Substitutions in an antibody Fv against a nuclease-like protein

The target was a probable nuclease-like protein from Hyphomicrobiales. Its site comprised a loop bearing arginine and tyrosine, neighbouring strands and a charged helix.

Target sequence: MRRKALPALFAALAIVHDSAGAADYSGRARVIDGDTISIRNQRIRIAAIDACERDQTGLKDGKLWRCGVAARSYLGKMIDGQHVRCDTIDQDQYRRLVGQCFIGDVDIGLAMVKAGLAEAMLRYLPATHSISEVEYGQAESRAREGGFGMWSAEIESPHEYRRSKPSRIP

Starting Fv: VH: EVQLVQSGAEVKKPGSSVKVSCKASGGTISDDPISWVRQAPGQGLEWMGVILTSKRFKNYAQKFQGRVTITADESTSTAYMELSSLRSEDTAVYYCAREVPYSGRLDSWGQGTLVTVSS VL: NFMLTQPHSVSESPGKTVTISCTRSSGSIGSDPVQWYQQRPGSAPTTVIYENSKRPSGVPDRFSGSIDSSSNSASLTISGLKTEDEADYYCQSLDKSVNSLVFGGGTKLTVL

Here is the predicted structure of the unmutated complex.
Amino acid sequence: MRRKALPALFAALAIVHDSAGAADYSGRARVIDGDTISIRNQRIRIAAIDACERDQTGLKDGKLWRCGVAARSYLGKMIDGQHVRCDTIDQDQYRRLVGQCFIGDVDIGLAMVKAGLAEAMLRYLPATHSISEVEYGQAESRAREGGFGMWSAEIESPHEYRRSKPSRIP
Amino acid sequence: EVQLVQSGAEVKKPGSSVKVSCKASGGTISDDPISWVRQAPGQGLEWMGVILTSKRFKNYAQKFQGRVTITADESTSTAYMELSSLRSEDTAVYYCAREVPYSGRLDSWGQGTLVTVSS
Amino acid sequence: NFMLTQPHSVSESPGKTVTISCTRSSGSIGSDPVQWYQQRPGSAPTTVIYENSKRPSGVPDRFSGSIDSSSNSASLTISGLKTEDEADYYCQSLDKSVNSLVFGGGTKLTVL
């Protein structure tokens, strides 16, 4: 029996390939800044967090504190010499992957939030993400209560700092 | 600092669509989440949805899912909200607003666009 | 999916203090920061309180905000009422379960 169902069968297989989706990236990572790493020349934004910009500063106990440097340094110490695996959940228009990244069972983004070196930021993730809002929310609350990192400092939030920069003039 | 300027008032027939624009002055909208909120005459504020183009993110309130489309044009720093299958109940002032991440605070509002759907 | 409930209207005399409540129907009021907006007739809303109790630059300190876990509510308090405070007031929070902004129904403040 010859039916026209064969094109639908191929479309169903293509749909299955799309739903199987996200690629993992693994390898020795290089830190770019407090929420961005590179694995084999692929830039990966660490999902669910927002860290101080590279040049961002504030005041901690009345003294200059370089929160961007602190965030980058902590991330670097965590991933230096380590095999990092990222489960991708999105891709931005600049060829950067967005992913949840791990060293073994250690969630790198969660570790940054626990240290008070990033804010939890899950609102703008795709609806299909599987990152735990509860776990990240609790980690941030504990960091705030303990005064860790930025939570004992006078700083702009990272997103307000980005907004305060002058517009780029062509 | 950033000002949001919306398109002018519109009168529409039931069953048609409307597309409201929201232009950001003095910057770009790619890194700013833009929310849309409407207010029927004598009624409260009702959130419709949000776009953040730098993260390829959109989310719509369930009530409007399937009728609302929110888009942005980064080259003109303009966001758009299109509402289809208009009914008289869609008569409202439609606002765009810049959203502050984390809290969902709306810290800069457009002037509003009155859309009247007459039967 | 939670709702925020406000009284429909409140009124008070100039110089006095008014408090506007915002009660959350499910989940803790402390889970999601509460914003307060002022809207005068014919104008877009403006923020008077954000993150429960913070004031934007330019908002008078006679505007204050608080939350109360026992009543599961937020409050906007305006002391030293002026006729210019006559407006509609809305509370707002983020409902993370549906990733949506939620507004209270609004409260009309009349200053007589």

All structures and binding outcomes here were computed, and none was measured. Binder residues carry H: or L: for the heavy or light chain, target residues have no prefix, and numbering is sequential along each chain.

1. The first candidate was H:V50Y + L:N99I. H:Val50 grazed Arg123, while L:Asn99 packed against and hydrogen-bonded to it. According to the prediction, the variant bound far worse than the starting design, which remained the running best. No reliable pose emerged; lost hydrogen bonds or crowding by tyrosine could have been responsible.

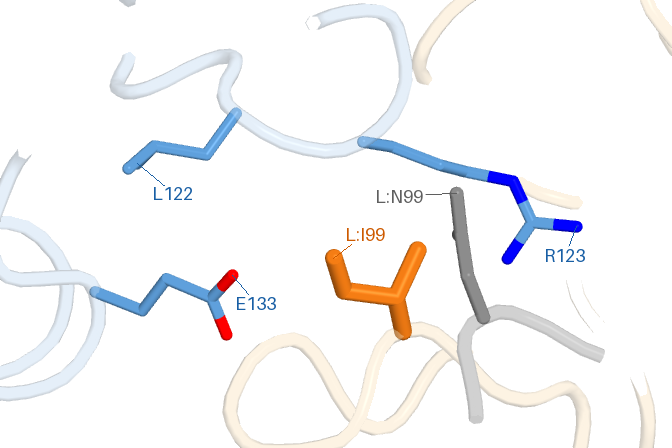
L:N99I near Leu122, Arg123 and Glu133, with the old side chain gray, the new one orange and target residues blue. Each close-up shows one of several predicted models, with close polar atoms joined by dashes; the text goes by what most predictions agree on, which may be fewer bonds.

2. H:E99Y + L:L101E replaced a glutamate that salt-bridged Arg123 and hydrogen-bonded to Tyr124, and a leucine that brushed Arg123. The predicted call was sharply reduced binding. The complex could not be placed confidently, but the new light-chain carboxylate apparently could not stand in for the one removed.

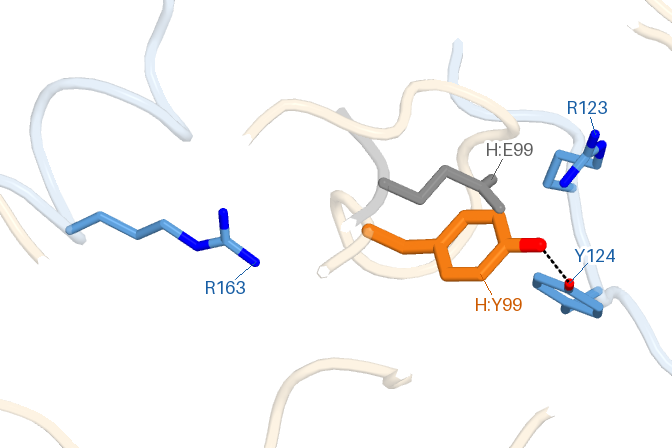
H:E99Y with Arg123, Tyr124 and Arg163.

3. H:L52T + H:F57S changed CDR-H2 residues that lay against Tyr124, the phenylalanine also reaching Leu125. Modelled binding deteriorated badly. The pose was uncertain, though small polar side chains would plausibly leave this hydrophobic patch uncovered.

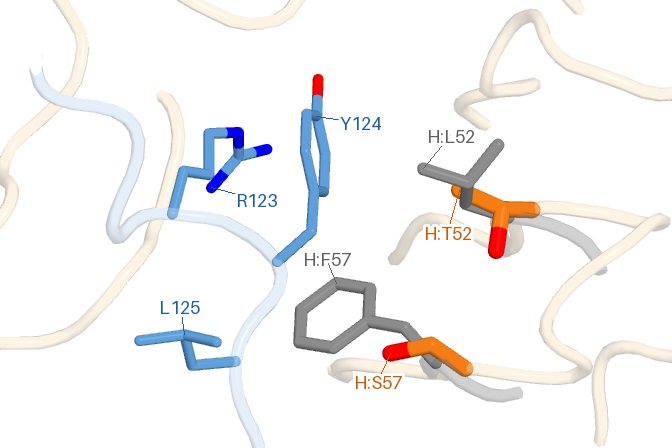
H:L52T + H:F57S laid onto the earlier pose, with Arg123, Tyr124 and Leu125.

4. In H:P101E + L:S31D, the proline had rested on Met121, Tyr124 and His159, and the serine had no consistent partner. This candidate greatly underperformed the running best in predicted binding. It gave no trustworthy pose; burying a charge at H:101 is one possible cause.

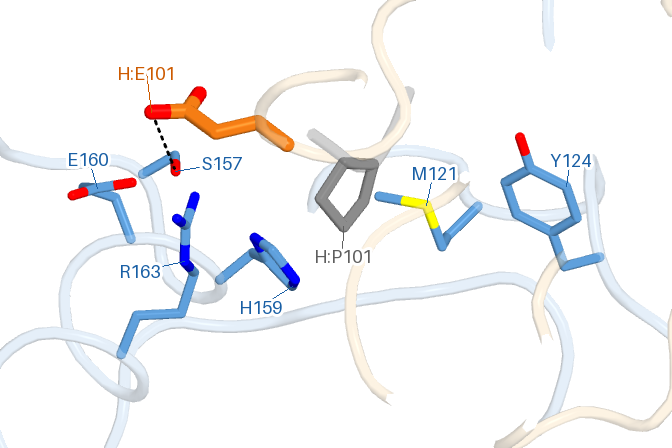
H:P101E with Met121, Tyr124 and His159.

5. H:T28S + H:Y102K altered a threonine without steady contacts and a tyrosine that skimmed Ala120, Met121 and Glu140. It was computed to be a better binder and became the running best. H:Lys102 packed against Glu119 and Met121, hydrogen-bonded to the Ala120 backbone and salt-bridged Glu140. H:Ser28 stayed disengaged, so a cation meeting an acidic patch is the likelier explanation, although it was not isolated.

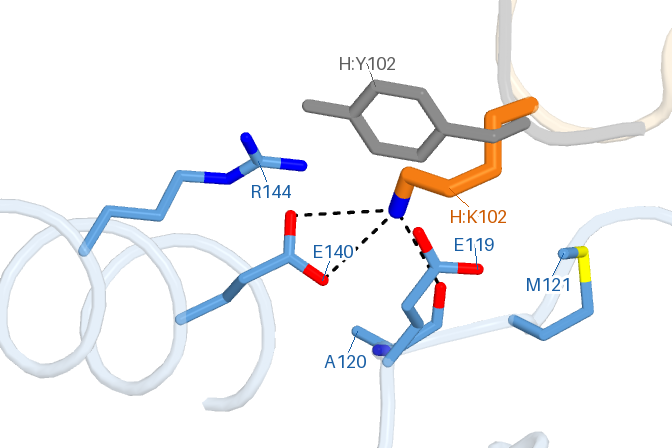
H:Y102K with Glu119, Ala120, Met121 and Glu140.

6. H:T53P + H:K102Y exchanged that lysine and a threonine lightly touching Gln93. Judged against the running best, the pair diminished predicted binding. The proline still only grazed Gln93, while tyrosine hydrogen-bonded to Asp50 and packed against Met121 and His159. These contacts may not have repaid the lost charge pairing, or proline may have strained the loop.

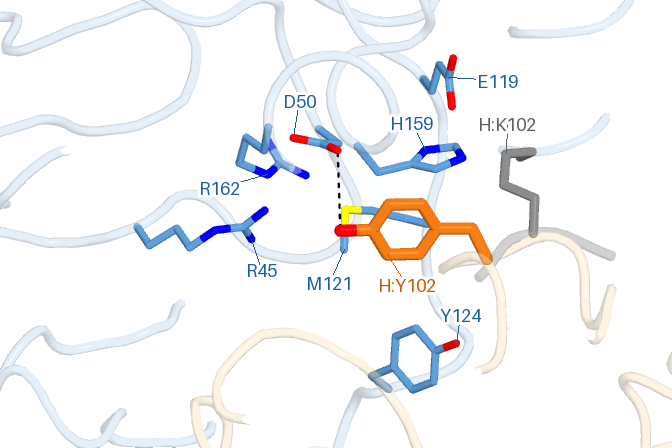
H:K102Y with Asp50, Glu119, Met121 and His159.

7. H:K55Y removed a positive charge close to Arg45. The variant was predicted to bind about as well as the running best and was not kept. In a shifted pose, tyrosine hydrogen-bonded to Arg45 and the Ile49 backbone and lay against Met121 and Tyr124. Losses elsewhere, including the H:Asp31 salt bridge to Arg162, perhaps cancelled those gains.

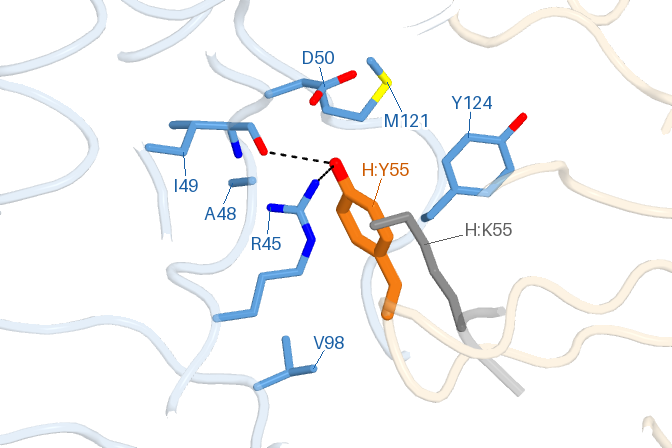
H:K55Y with Arg45, Ile49, Met121 and Tyr124.

8. H:R56G deleted a side chain that salt-bridged Asp90 and ran along Gln91, Asp92 and Gln93. The calculation indicated enhanced binding, making this the running best. Glycine scarcely touched Asp92 and Val98, but the Fv shifted: H:Lys55 paired with Asp35, H:Val50 met Tyr124, and the H:Ser54 backbone hydrogen-bonded to Arg45. Despite its own contacts, the arginine had probably obstructed a better overall fit.

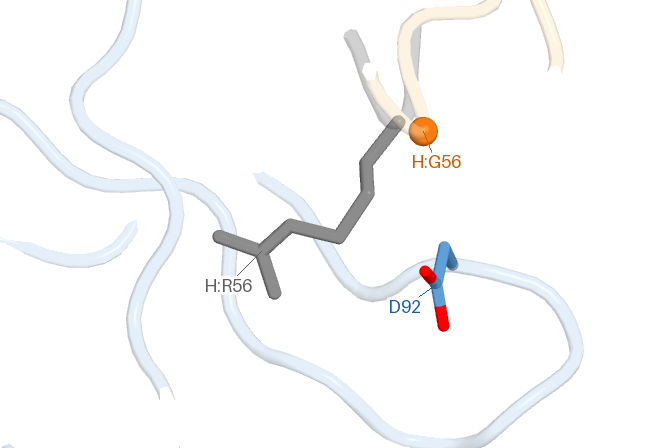
H:R56G beside Asp92, with the old binder laid onto the new pose.

9. H:S28T + H:K55L changed the disengaged serine and a lysine that now bridged Asp35 and Asp50. Predicted binding deteriorated. The threonine found no partner, leucine kept only packing against Arg45, and the pose moved. In this setting, the lysine's salt bridges seemed to outweigh its proximity to Arg45 and Arg162.

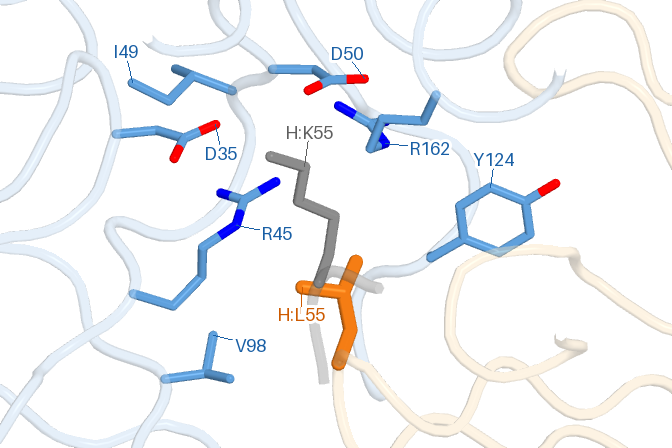
H:K55L with Asp35, Arg45 and Asp50.

10. H:G56Y + H:K102Y replaced the glycine near Asp92 and Val98 and the lysine now paired with Glu119. The candidate fell far short of the running best in modelled binding. H:Tyr56 packed against Arg45, Asp92, Arg96 and Val98, and H:Tyr102 hydrogen-bonded to Asp50 and Glu119. The added contacts do not explain the drop; renewed bulk or the missing salt bridge might.

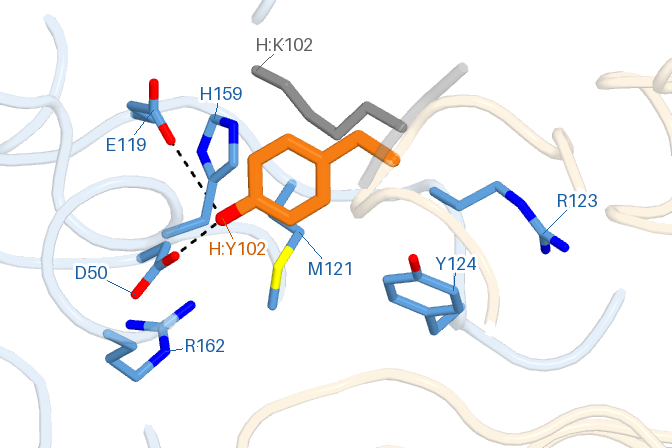
H:K102Y with Asp50, Glu119, Met121 and Tyr124.

11. H:K102Y + L:L101Q changed the same lysine, also bonded to the Ala120 and Tyr124 residues, and the leucine bordering Arg123. Relative to the running best, expected binding was greatly diminished. Tyrosine retained only packing against Met121, and glutamine remained peripheral. This again suggested a need for charge at H:102, without excluding a cost from glutamine.

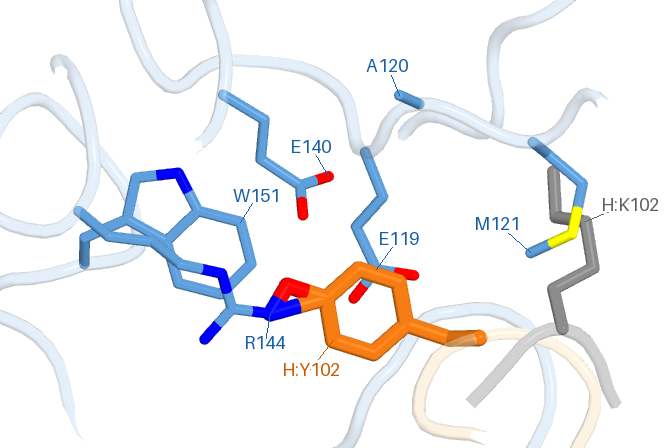
H:K102Y with Glu119, Ala120 and Met121, the old binder laid onto the new pose.

12. In H:F57Y + H:P101Y, the phenylalanine had sat among Arg45, Ala47, Val98, Met121, Tyr124 and Leu125, and the proline against His159. The variant was predicted to bind better and became the running best. H:Tyr57 kept most of that packing and hydrogen-bonded to the Ala48 backbone. H:Tyr101 packed against Tyr124 and His159 and hydrogen-bonded to Asp50. Either or both may have helped by combining ring packing with a satisfied hydroxyl.

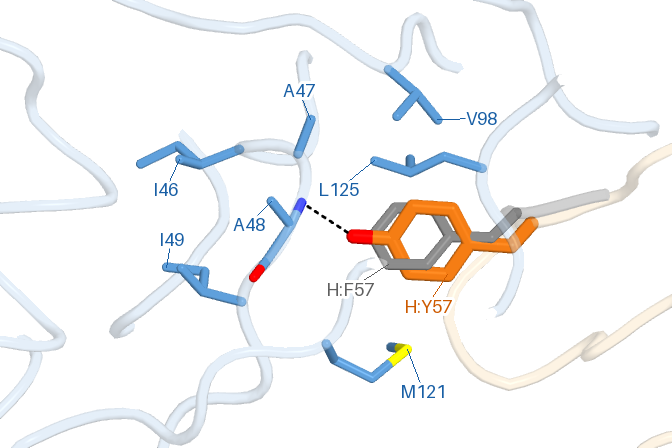
H:F57Y with Ala48, Val98, Met121 and Leu125.

13. H:T53S trimmed a residue that by then had no persistent target contact. The predicted effect on binding was negligible, and threonine stayed. Serine made no steady contact either, so the methyl group probably mattered little.

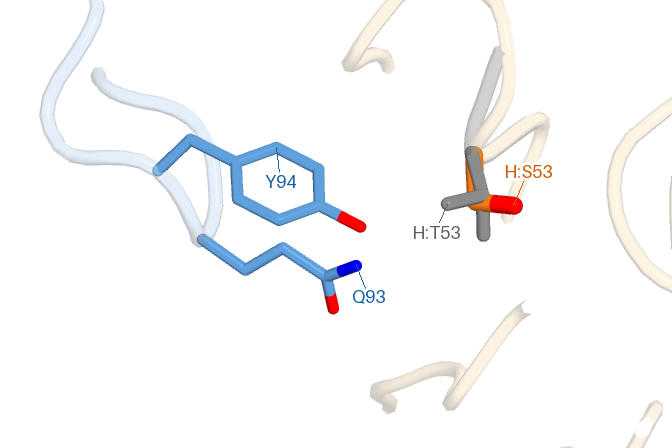
H:T53S with Gln93 and Tyr94.

14. H:P33V replaced a proline resting on Tyr124. Computed binding held about steady, and proline was retained. Valine packed against the same ring, suggesting that either small nonpolar side chain could serve.

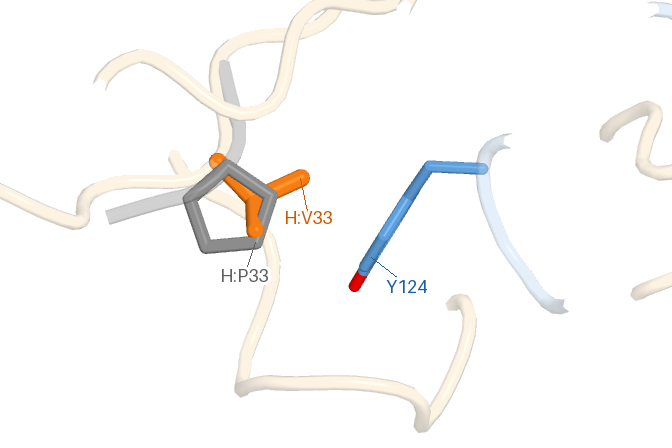
H:P33V beside Tyr124.

15. H:D32Q + H:G56R changed an aspartate salt-bridged to Arg163 and the glycine skirting Asp92, Arg96 and Val98. In the model, this candidate bound much more poorly than the running best. Glutamine lost touch with the target, arginine only brushed Asp90 and Gln93, and a shift separated H:Lys55 from Asp35. Both the missing charge and the restored bulk could have contributed.

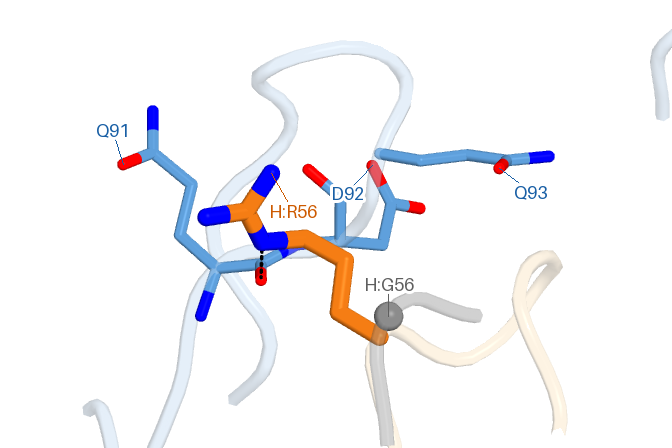
H:G56R with Gln91, Asp92 and Gln93, the old binder laid onto the new pose.

16. H:K55F + H:Y101P replaced the lysine bridging Asp35 and Asp50 and the tyrosine hydrogen-bonded to Asp50. Against the running best, the pair conferred far weaker predicted binding. The pose shifted, and both new residues packed against Met121 and Tyr124. Nonpolar packing apparently could not replace the polar bonds to the aspartates.

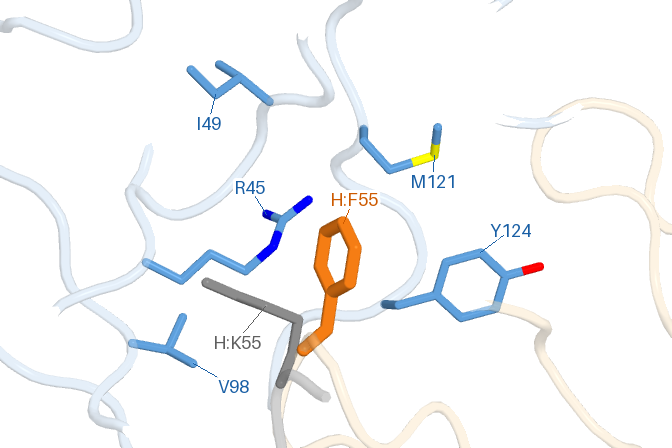
H:K55F with Arg45, Met121 and Tyr124, the old binder laid onto the new pose.

The best design overall was candidate 12, carrying H:T28S + H:R56G + H:F57Y + H:P101Y + H:Y102K. It was predicted to bind far better than the start, with a confidently modelled interface.

Final Fv: VH: EVQLVQSGAEVKKPGSSVKVSCKASGGSISDDPISWVRQAPGQGLEWMGVILTSKGYKNYAQKFQGRVTITADESTSTAYMELSSLRSEDTAVYYCAREVYKSGRLDSWGQGTLVTVSS VL: NFMLTQPHSVSESPGKTVTISCTRSSGSIGSDPVQWYQQRPGSAPTTVIYENSKRPSGVPDRFSGSIDSSSNSASLTISGLKTEDEADYYCQSLDKSVNSLVFGGGTKLTVL

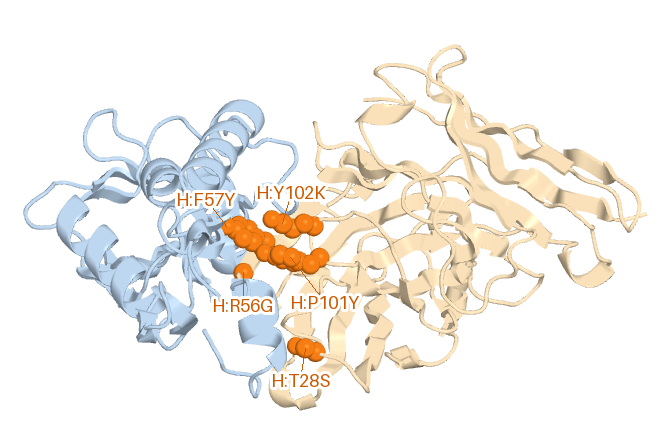
The final complex, with the target pale blue, the binder pale orange and side chains that differ from the start as orange spheres.

The predictions favored a binder that enclosed Tyr124 with nonpolar and aromatic side chains at H:33, H:50, H:52, H:57 and H:101, while H:Glu99 and L:Asn99 held Arg123. Tyrosines at H:57 and H:101, introduced together, added hydrogen bonds to Ala48 and Asp50. Around this core, the favored charges were H:Lys55 facing Asp35 and Asp50, H:Lys102 facing Glu119, and H:Asp32 facing Arg163. Glycine at H:56 was the only gain traced to a single substitution; most other preferences rested on paired changes. On that evidence, the predictions argued against bulk at H:56, small polar or acidic replacements in the packing around Tyr124, and trading salt bridges for extra packing.